A binder for this site on the tail assembly chaperone E/41/14-like protein from Bacillota faced a mixed chemical problem. Hydrophobic side chains lay among acidic residues and loops with exposed backbone. Burying the first kind of surface is generally favorable, whereas burying polar groups costs them their hydrogen bonds to water.

Target sequence: MANKHRGIVEIELDKPRNLRYTLNALAEIEDKLGVNVGEMDGANLGIKAIRVILWAGLIHEDTELTETQVGEMVDFENFAQVQEKIAAAFEVATRKNV

Starting minibinder, 79 residues long: MKEEIEEVKKEVEEEAKKLEKEFKKVQKKLLELIDDPDIDEKIREKLYEIYYRVSLEKIAHILRSFAIINELEELLKNA

The two are predicted to dock like this:
Amino acid sequence: MANKHRGIVEIELDKPRNLRYTLNALAEIEDKLGVNVGEMDGANLGIKAIRVILWAGLIHEDTELTETQVGEMVDFENFAQVQEKIAAAFEVATRKNV
Amino acid sequence: MKEEIEEVKKEVEEEAKKLEKEFKKVQKKLLELIDDPDIDEKIREKLYEIYYRVSLEKIAHILRSFAIINELEELLKNA
Repeated sequence: MANKHRGIVEIELDKPRNLRYTLNALAEIEDKLGVNVGEMDGANLGIKAIRVILWAGLIHEDTELTETQVGEMVDFENFAQVQEKIAAAFEVATRKNV
Repeated sequence: MKEEIEEVKKEVEEEAKKLEKEFKKVQKKLLELIDDPDIDEKIREKLYEIYYRVSLEKIAHILRSFAIINELEELLKNA
């Protein structure tokens, strides 16, 4: 469920956490994946990409999180939630000219 | 019931790919306008902001489609 009042999306992982995609987060994703946001598609949004994207959305609250730690928070039980919550957070990000 | 769920999953996959192609068509048209050397720079900047927004909407659509497909796959495993 998205938190409209704050422009963040709540996600349940190892604990409740908040997703937020700022321009800095999007830049980190592009750097790590070697793919510009405009070129992301179904062929390059696999498991590794989702882990990077999830990590980038969490570091605003926890700057010491690593991709490995984030990967350990995701399993087959919650993977669909993770994908849906990332999608919701991207939609929130599109509301402003950021 | 398995067969029916498999057919829904295939339909979701096909429709997701079609919509992804539509996003790509819009992105291409926006890039063509942005690359026009005669365009006003303020308009070019606005078009680039829109291109970026469309790109984020495409990603969100793809991830939602993956989530739906994964949920249908889980039902098939438990059916």

Each candidate carried mutations made in the template, meaning the best design up to that point. All structures and outcomes were computed rather than measured, so real binding may differ.

## Candidate 1: Q27R and S55N

Under Q27R and S55N, predicted binding deteriorated sharply versus the template. On the binder's first helix, Arg27 kept the glutamine's hydrogen bond to the backbone of target Gly38. On the second, Asn55 lay against target Val37, as serine had. Both larger side chains also pressed on Gly38, while binder Tyr51 lost that contact and binder Ile62 left target Gly42. Crowding was a plausible cause.

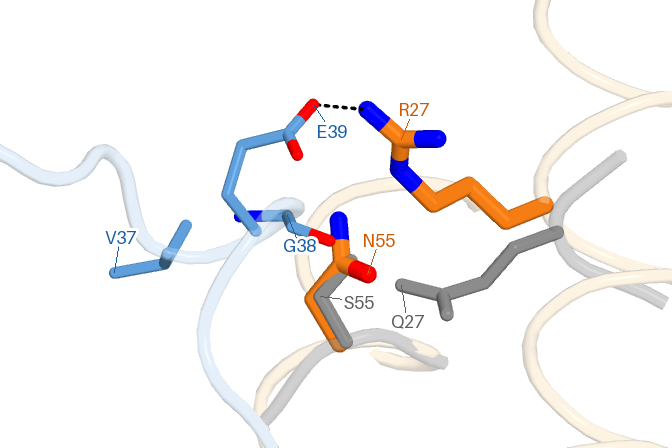
S55N and Q27R near target Val37, Gly38 and Glu39, with old side chains gray, new ones orange and target residues blue. Only one of the repeated predictions is pictured each time, with dashes for its possible hydrogen bonds; the description keeps to bonds found in a majority of the models.

## Candidate 2: E57L and R64K

Consider E57L and R64K, which tended to leave modelled binding alone. Leu57 rested against target Thr94, which glutamate had only grazed. Lys64 kept the arginine's contact with target Ala87 and salt bridge to Glu91, but lost the bridge to Glu84. Retaining the positive charge may have been sufficient.

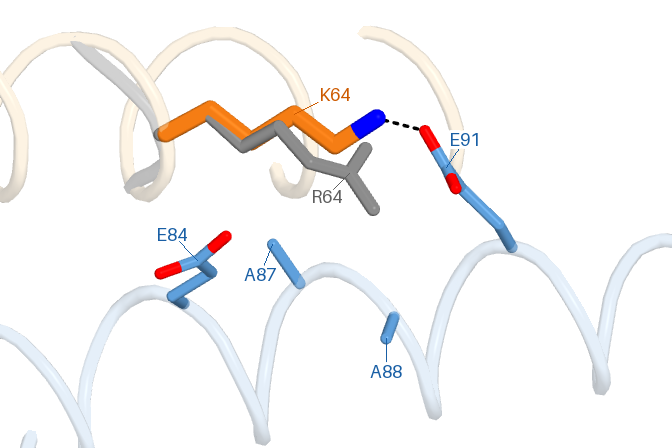
R64K beside target Glu84, Ala87 and Glu91.

## Candidate 3: L63A and E71D

When L63A and E71D were introduced, predicted binding declined steeply. Leu63 had nestled against target Ile50 and Ile86, and Glu71 against target Ala80. The candidate could not be placed reliably, so its contacts were unknown, but trimming leucine to a methyl group probably removed a hydrophobic anchor.

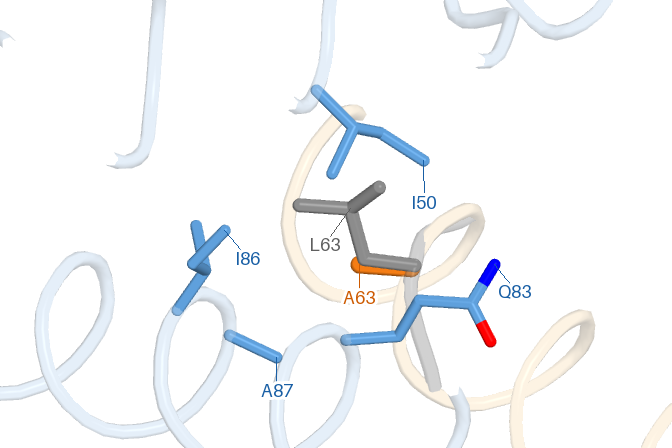
L63A laid onto the template's pose, near target Ile50 and Ile86.

## Candidate 4: K46S and E57T

With K46S and E57T, the binder was expected to bind about as tightly as before. Neither residue at position 46 made lasting contact, and Thr57 skimmed target Thr94 as glutamate had. Binder Arg53 gained a contact with target Lys96, to no evident benefit.

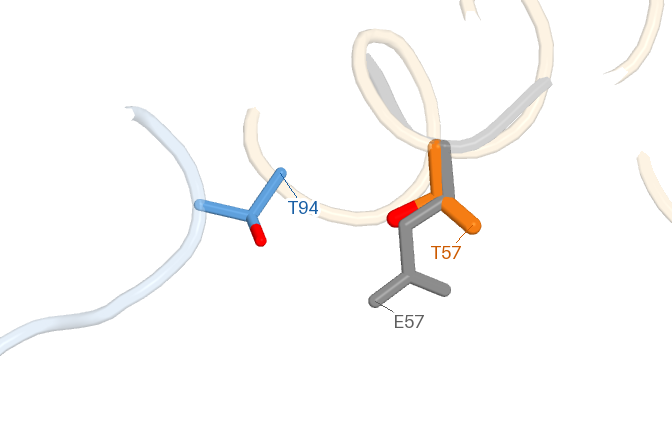
E57T beside target Thr94.

## Candidate 5: K24R and R64H

Set against K24R and R64H, the template had the advantage in predicted binding. Arg24 lost the lysine's salt bridge to target Asp41 despite having the same charge. His64, probably mostly neutral, offered target Glu84 and Glu91 hydrogen bonds in place of salt bridges, and binder Arg53 left target Thr94. Weaker charge pairing at either site could have been responsible.

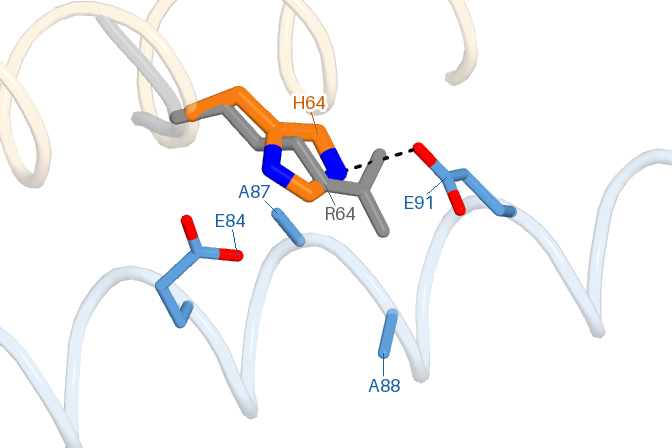
R64H beside target Glu84, Ala87 and Glu91.

## Candidate 6: E20S and R64L

The prediction placed E20S with R64L below the template. Ser20 removed a negative charge near target Asp41 but gave up a hydrogen bond to the Gly42 backbone. Leu64 could not pair with target Glu84 or Glu91. Binder Tyr52 and Ile62 also lost contact with target Val37 and Gly42, respectively. These losses apparently outweighed a new hydrogen bond from binder Glu57 to target Thr94.

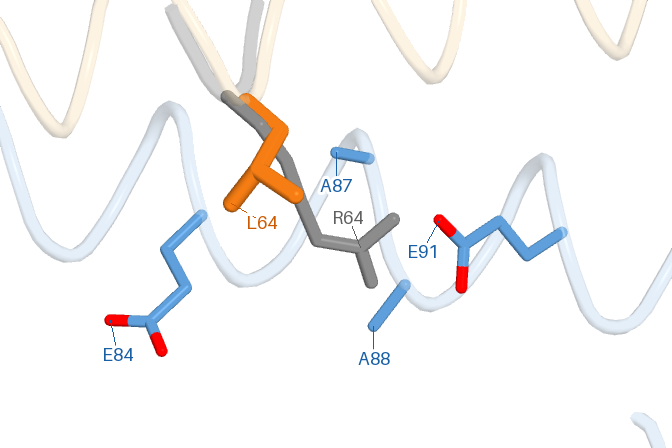
R64L beside target Glu84, Ala87 and Glu91.

## Candidate 7: Y52N and A67F

After Y52N and A67F, computed binding deteriorated greatly. Tyr52 had covered target Leu23, Leu26 and Val37, whereas the small, polar asparagine made no stable contact. Phe67 extended the alanine's reach from target Ala80 to Glu84, while binder Asn70 lost its hydrogen bond to target Gln83. Uncovering the hydrophobic patch was a likely cost, although the added ring may also have interfered.

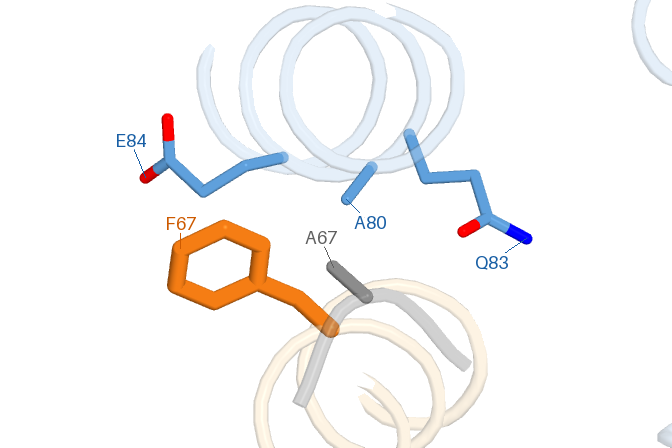
A67F near target Ala80, Gln83 and Glu84.

## Candidate 8: E20L and Q27D

Next came E20L and Q27D, which tended to worsen predicted binding. Glu20 and Gln27 had hydrogen-bonded to the backbone of target Gly42 and Gly38. The binder now sat differently, with Leu20 against target Glu91 and Asp27 just reaching target Gln83. The original bonds may therefore have helped to orient it.

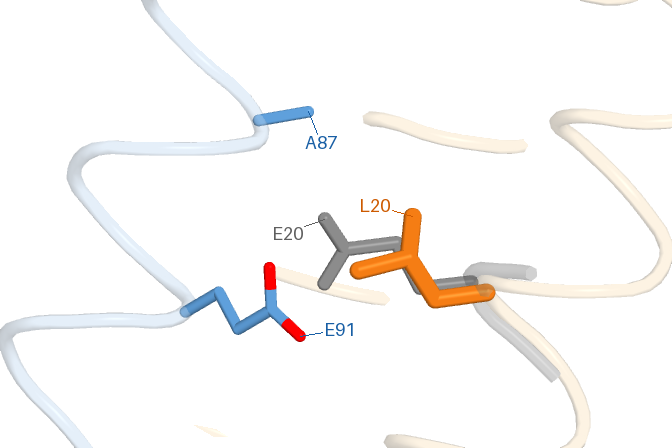
E20L near target Ala87 and Glu91, with the old binder laid onto the new pose.

## Candidate 9: F66N and N70L

When F66N and N70L entered the template, modelled binding improved. Phe66 had lain against target Gly42 and Leu45, while Asn70 hydrogen-bonded to target Gln83. Now Asn66 supplied the bond to Gln83, Leu70 met target Phe79 and Ala80, and binder Leu63 also touched Gln83. The mutations seemed complementary, preserving a polar interaction while covering new hydrophobic surface. Both were carried forward.

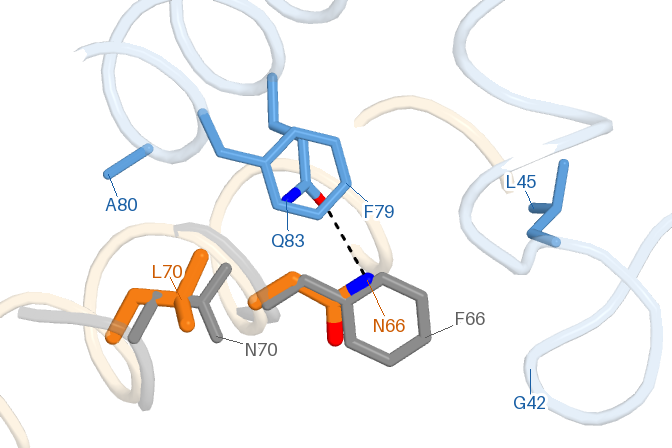
F66N and N70L among target Gly42, Leu45, Phe79, Ala80 and Gln83.

## Candidate 10: L56I and E71K

With L56I and E71K, the binder was expected to hold about as tightly as the new template. Ile56 met the same target residues as its isomer: Leu26, Phe90 and Thr94. Lys71 lay closer to target Ala80 and formed a salt bridge with Glu84, which binder Ala67 also reached. The contacts did not explain why these additions brought no gain.

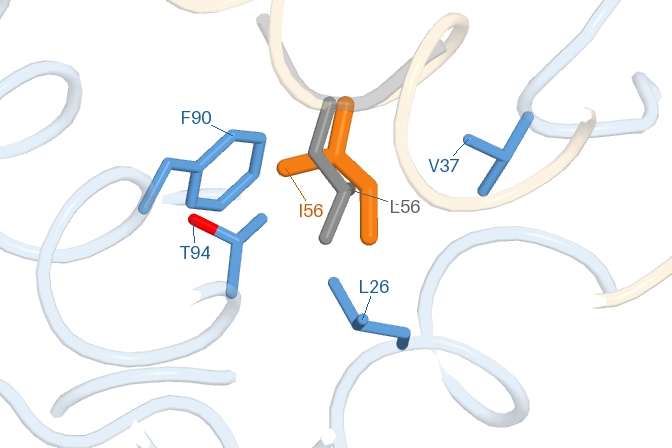
L56I near target Leu26, Phe90 and Thr94.

## Candidate 11: I59V and E71D

The comparison of I59V and E71D with the template ended in a predicted tie. Valine, one carbon smaller but similarly branched, kept the contacts with target Met40, Leu45 and Phe90. Asp71, like glutamate, only brushed target Ala80. Tolerance of E71D here pointed to L63A as the likelier cause of the decline in candidate 3.

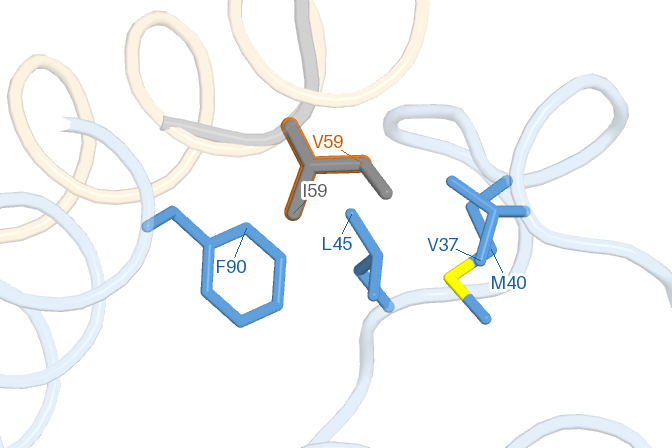
I59V near target Met40, Leu45 and Phe90.

## Candidate 12: K58S and E71P

Modelling ranked K58S with E71P beneath the template. Lys58 had hydrogen-bonded to the backbone of target Gly38 and Met40, which serine did not reach. Binder Lys24, Gln27 and Tyr52 also lost contacts, though Ile59 and Leu63 gained some. Pro71 touched target Ala80, but proline lacks a backbone amide hydrogen and may have strained the helix, so either mutation could have contributed.

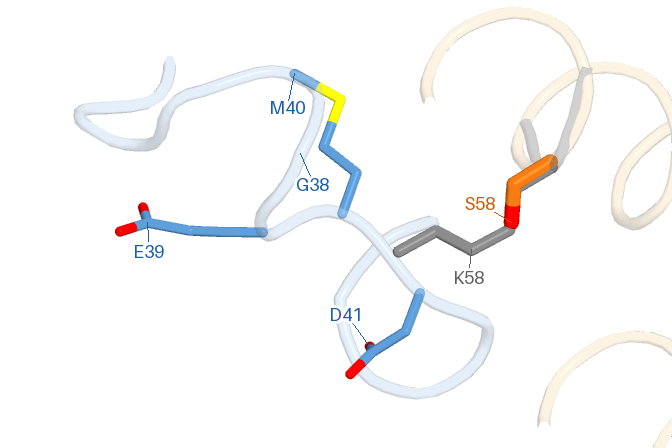
K58S beside target Gly38, Glu39, Met40 and Asp41.

## Candidate 13: E57L and E74R

Under E57L and E74R, predicted binding improved over the template. Leu57 again made fuller contact with target Thr94. Glu74 had found no regular partner, whereas the long arginine donated hydrogen bonds to the loop backbone at target Phe76 and Glu77. Because candidate 2 had included E57L without benefit, Arg74 was the likelier contributor, though it was never tested alone. Both mutations joined the template.

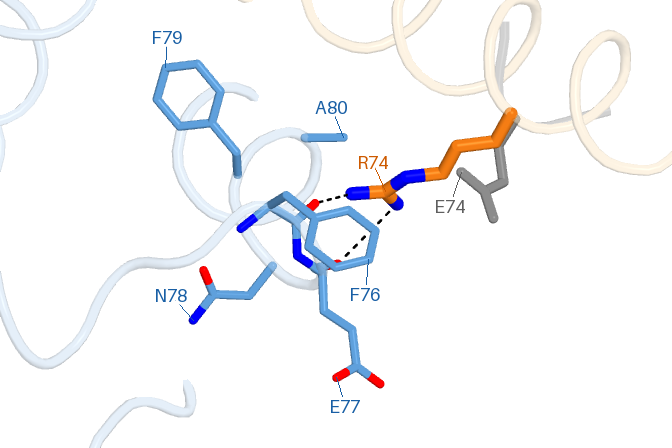
E74R near target Phe76, Glu77 and Asn78.

## Candidate 14: I59Y and R74K

Consider I59Y and R74K, which made predicted binding far worse. Tyr59 kept contact with target Met40 and Phe90, exchanged Leu45 for Val37, and hydrogen-bonded to the backbone of Val37, Gly38 and Met40. Lys74 held the bond to target Glu77 but lost that to Phe76. Although binder Leu63 also gained contacts, fitting a bulky phenol into an aliphatic position, or loosening the hold on the loop, presumably cost more.

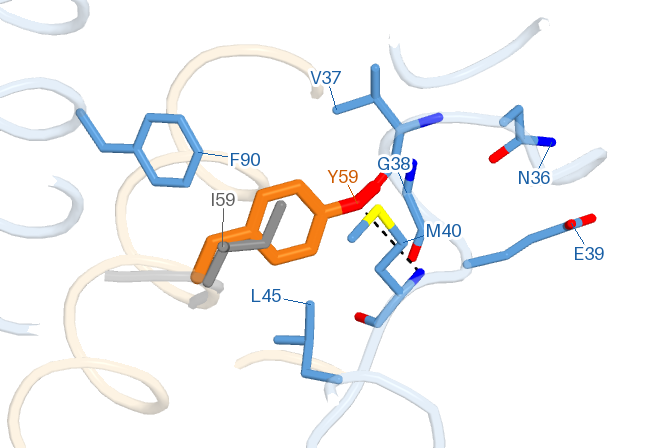
I59Y among target Val37, Gly38, Met40, Leu45 and Phe90.

## Candidate 15: L56M and L75A

When L56M and L75A were introduced, computed binding held steady. The flexible, nonpolar methionine reproduced the leucine's contacts with target Leu26, Phe90 and Thr94, and position 75 stayed off the interface. A new contact between binder Ala60 and target Glu91 made no apparent difference.

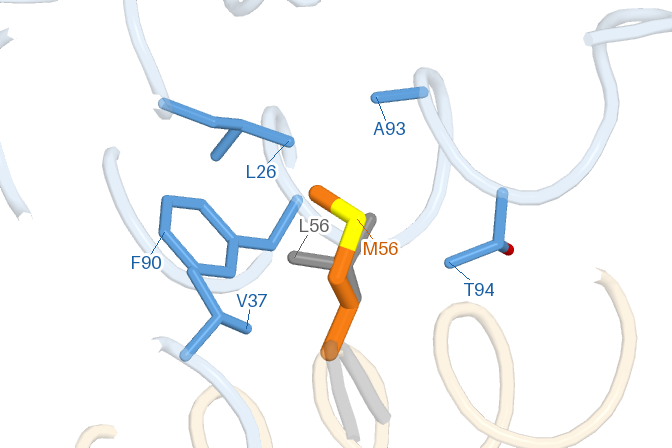
L56M near target Leu26, Phe90 and Thr94.

## Candidate 16: I43V and L56M

With I43V and L56M, expected affinity was essentially unchanged. Neither residue at position 43 engaged the target consistently, and Met56 again took the leucine's place against target Leu26, Phe90 and Thr94. Hydrophobic character appeared to matter more there than exact shape.

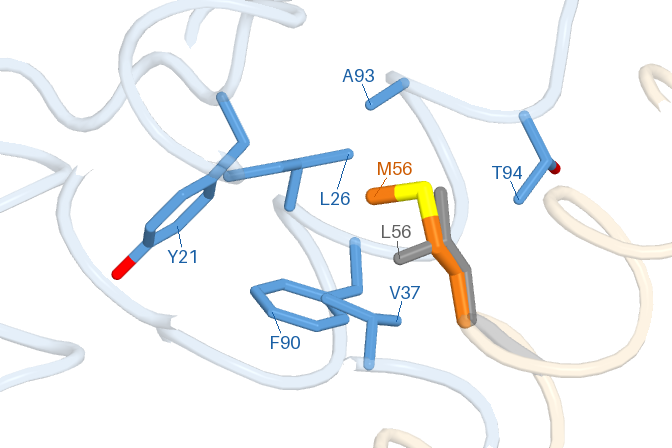
L56M with target Tyr21, Leu26, Val37, Phe90 and Thr94.

## What the predictions favored

Candidate 13 was the best design overall. It carried E57L, F66N, N70L and E74R, and was predicted to bind far better than the starting design, through a confidently modelled interface.

Final sequence: MKEEIEEVKKEVEEEAKKLEKEFKKVQKKLLELIDDPDIDEKIREKLYEIYYRVSLLKIAHILRSNAIILELERLLKNA

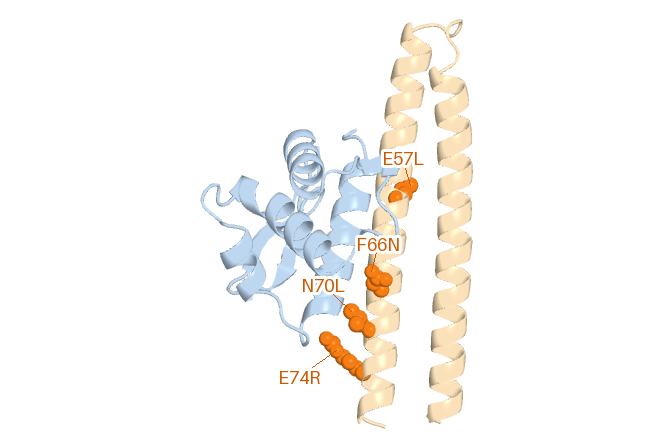
The final complex, with the target pale blue, the binder pale orange and side chains that differ from the start as orange spheres.

The predictions favored a hydrophobic stripe along the binder's second helix, formed by Tyr52, Leu56, Ile59, Ile62, Leu63 and Leu70. It covered target Leu26, Val37, Met40, Leu45, Ile50, Phe79, Ile86 and Phe90. Binder position 56 accepted isoleucine or methionine, and position 59 accepted valine.

Around this stripe, the favored polar side chains each reached a particular partner. Binder Glu20, Gln27, Lys58 and Arg74 hydrogen-bonded to the target's backbone, and Asn66 to target Gln83. Binder Lys24 paired with target Asp41, and arginine or lysine at position 64 with target Glu91. Binder positions 43, 46, 57 and 75 tolerated the substitutions tried.

Since mutations came in pairs, individual penalties remained inferences. On that basis, the predictions argued against shortening binder residues 52, 58 or 63, removing the positive charge at 64, placing tyrosine at 59 or proline at 71, and crowding target Gly38. They favored hydrophobic side chains sized to the available space, bordered by polar ones long enough to meet the target's acidic groups and exposed backbone.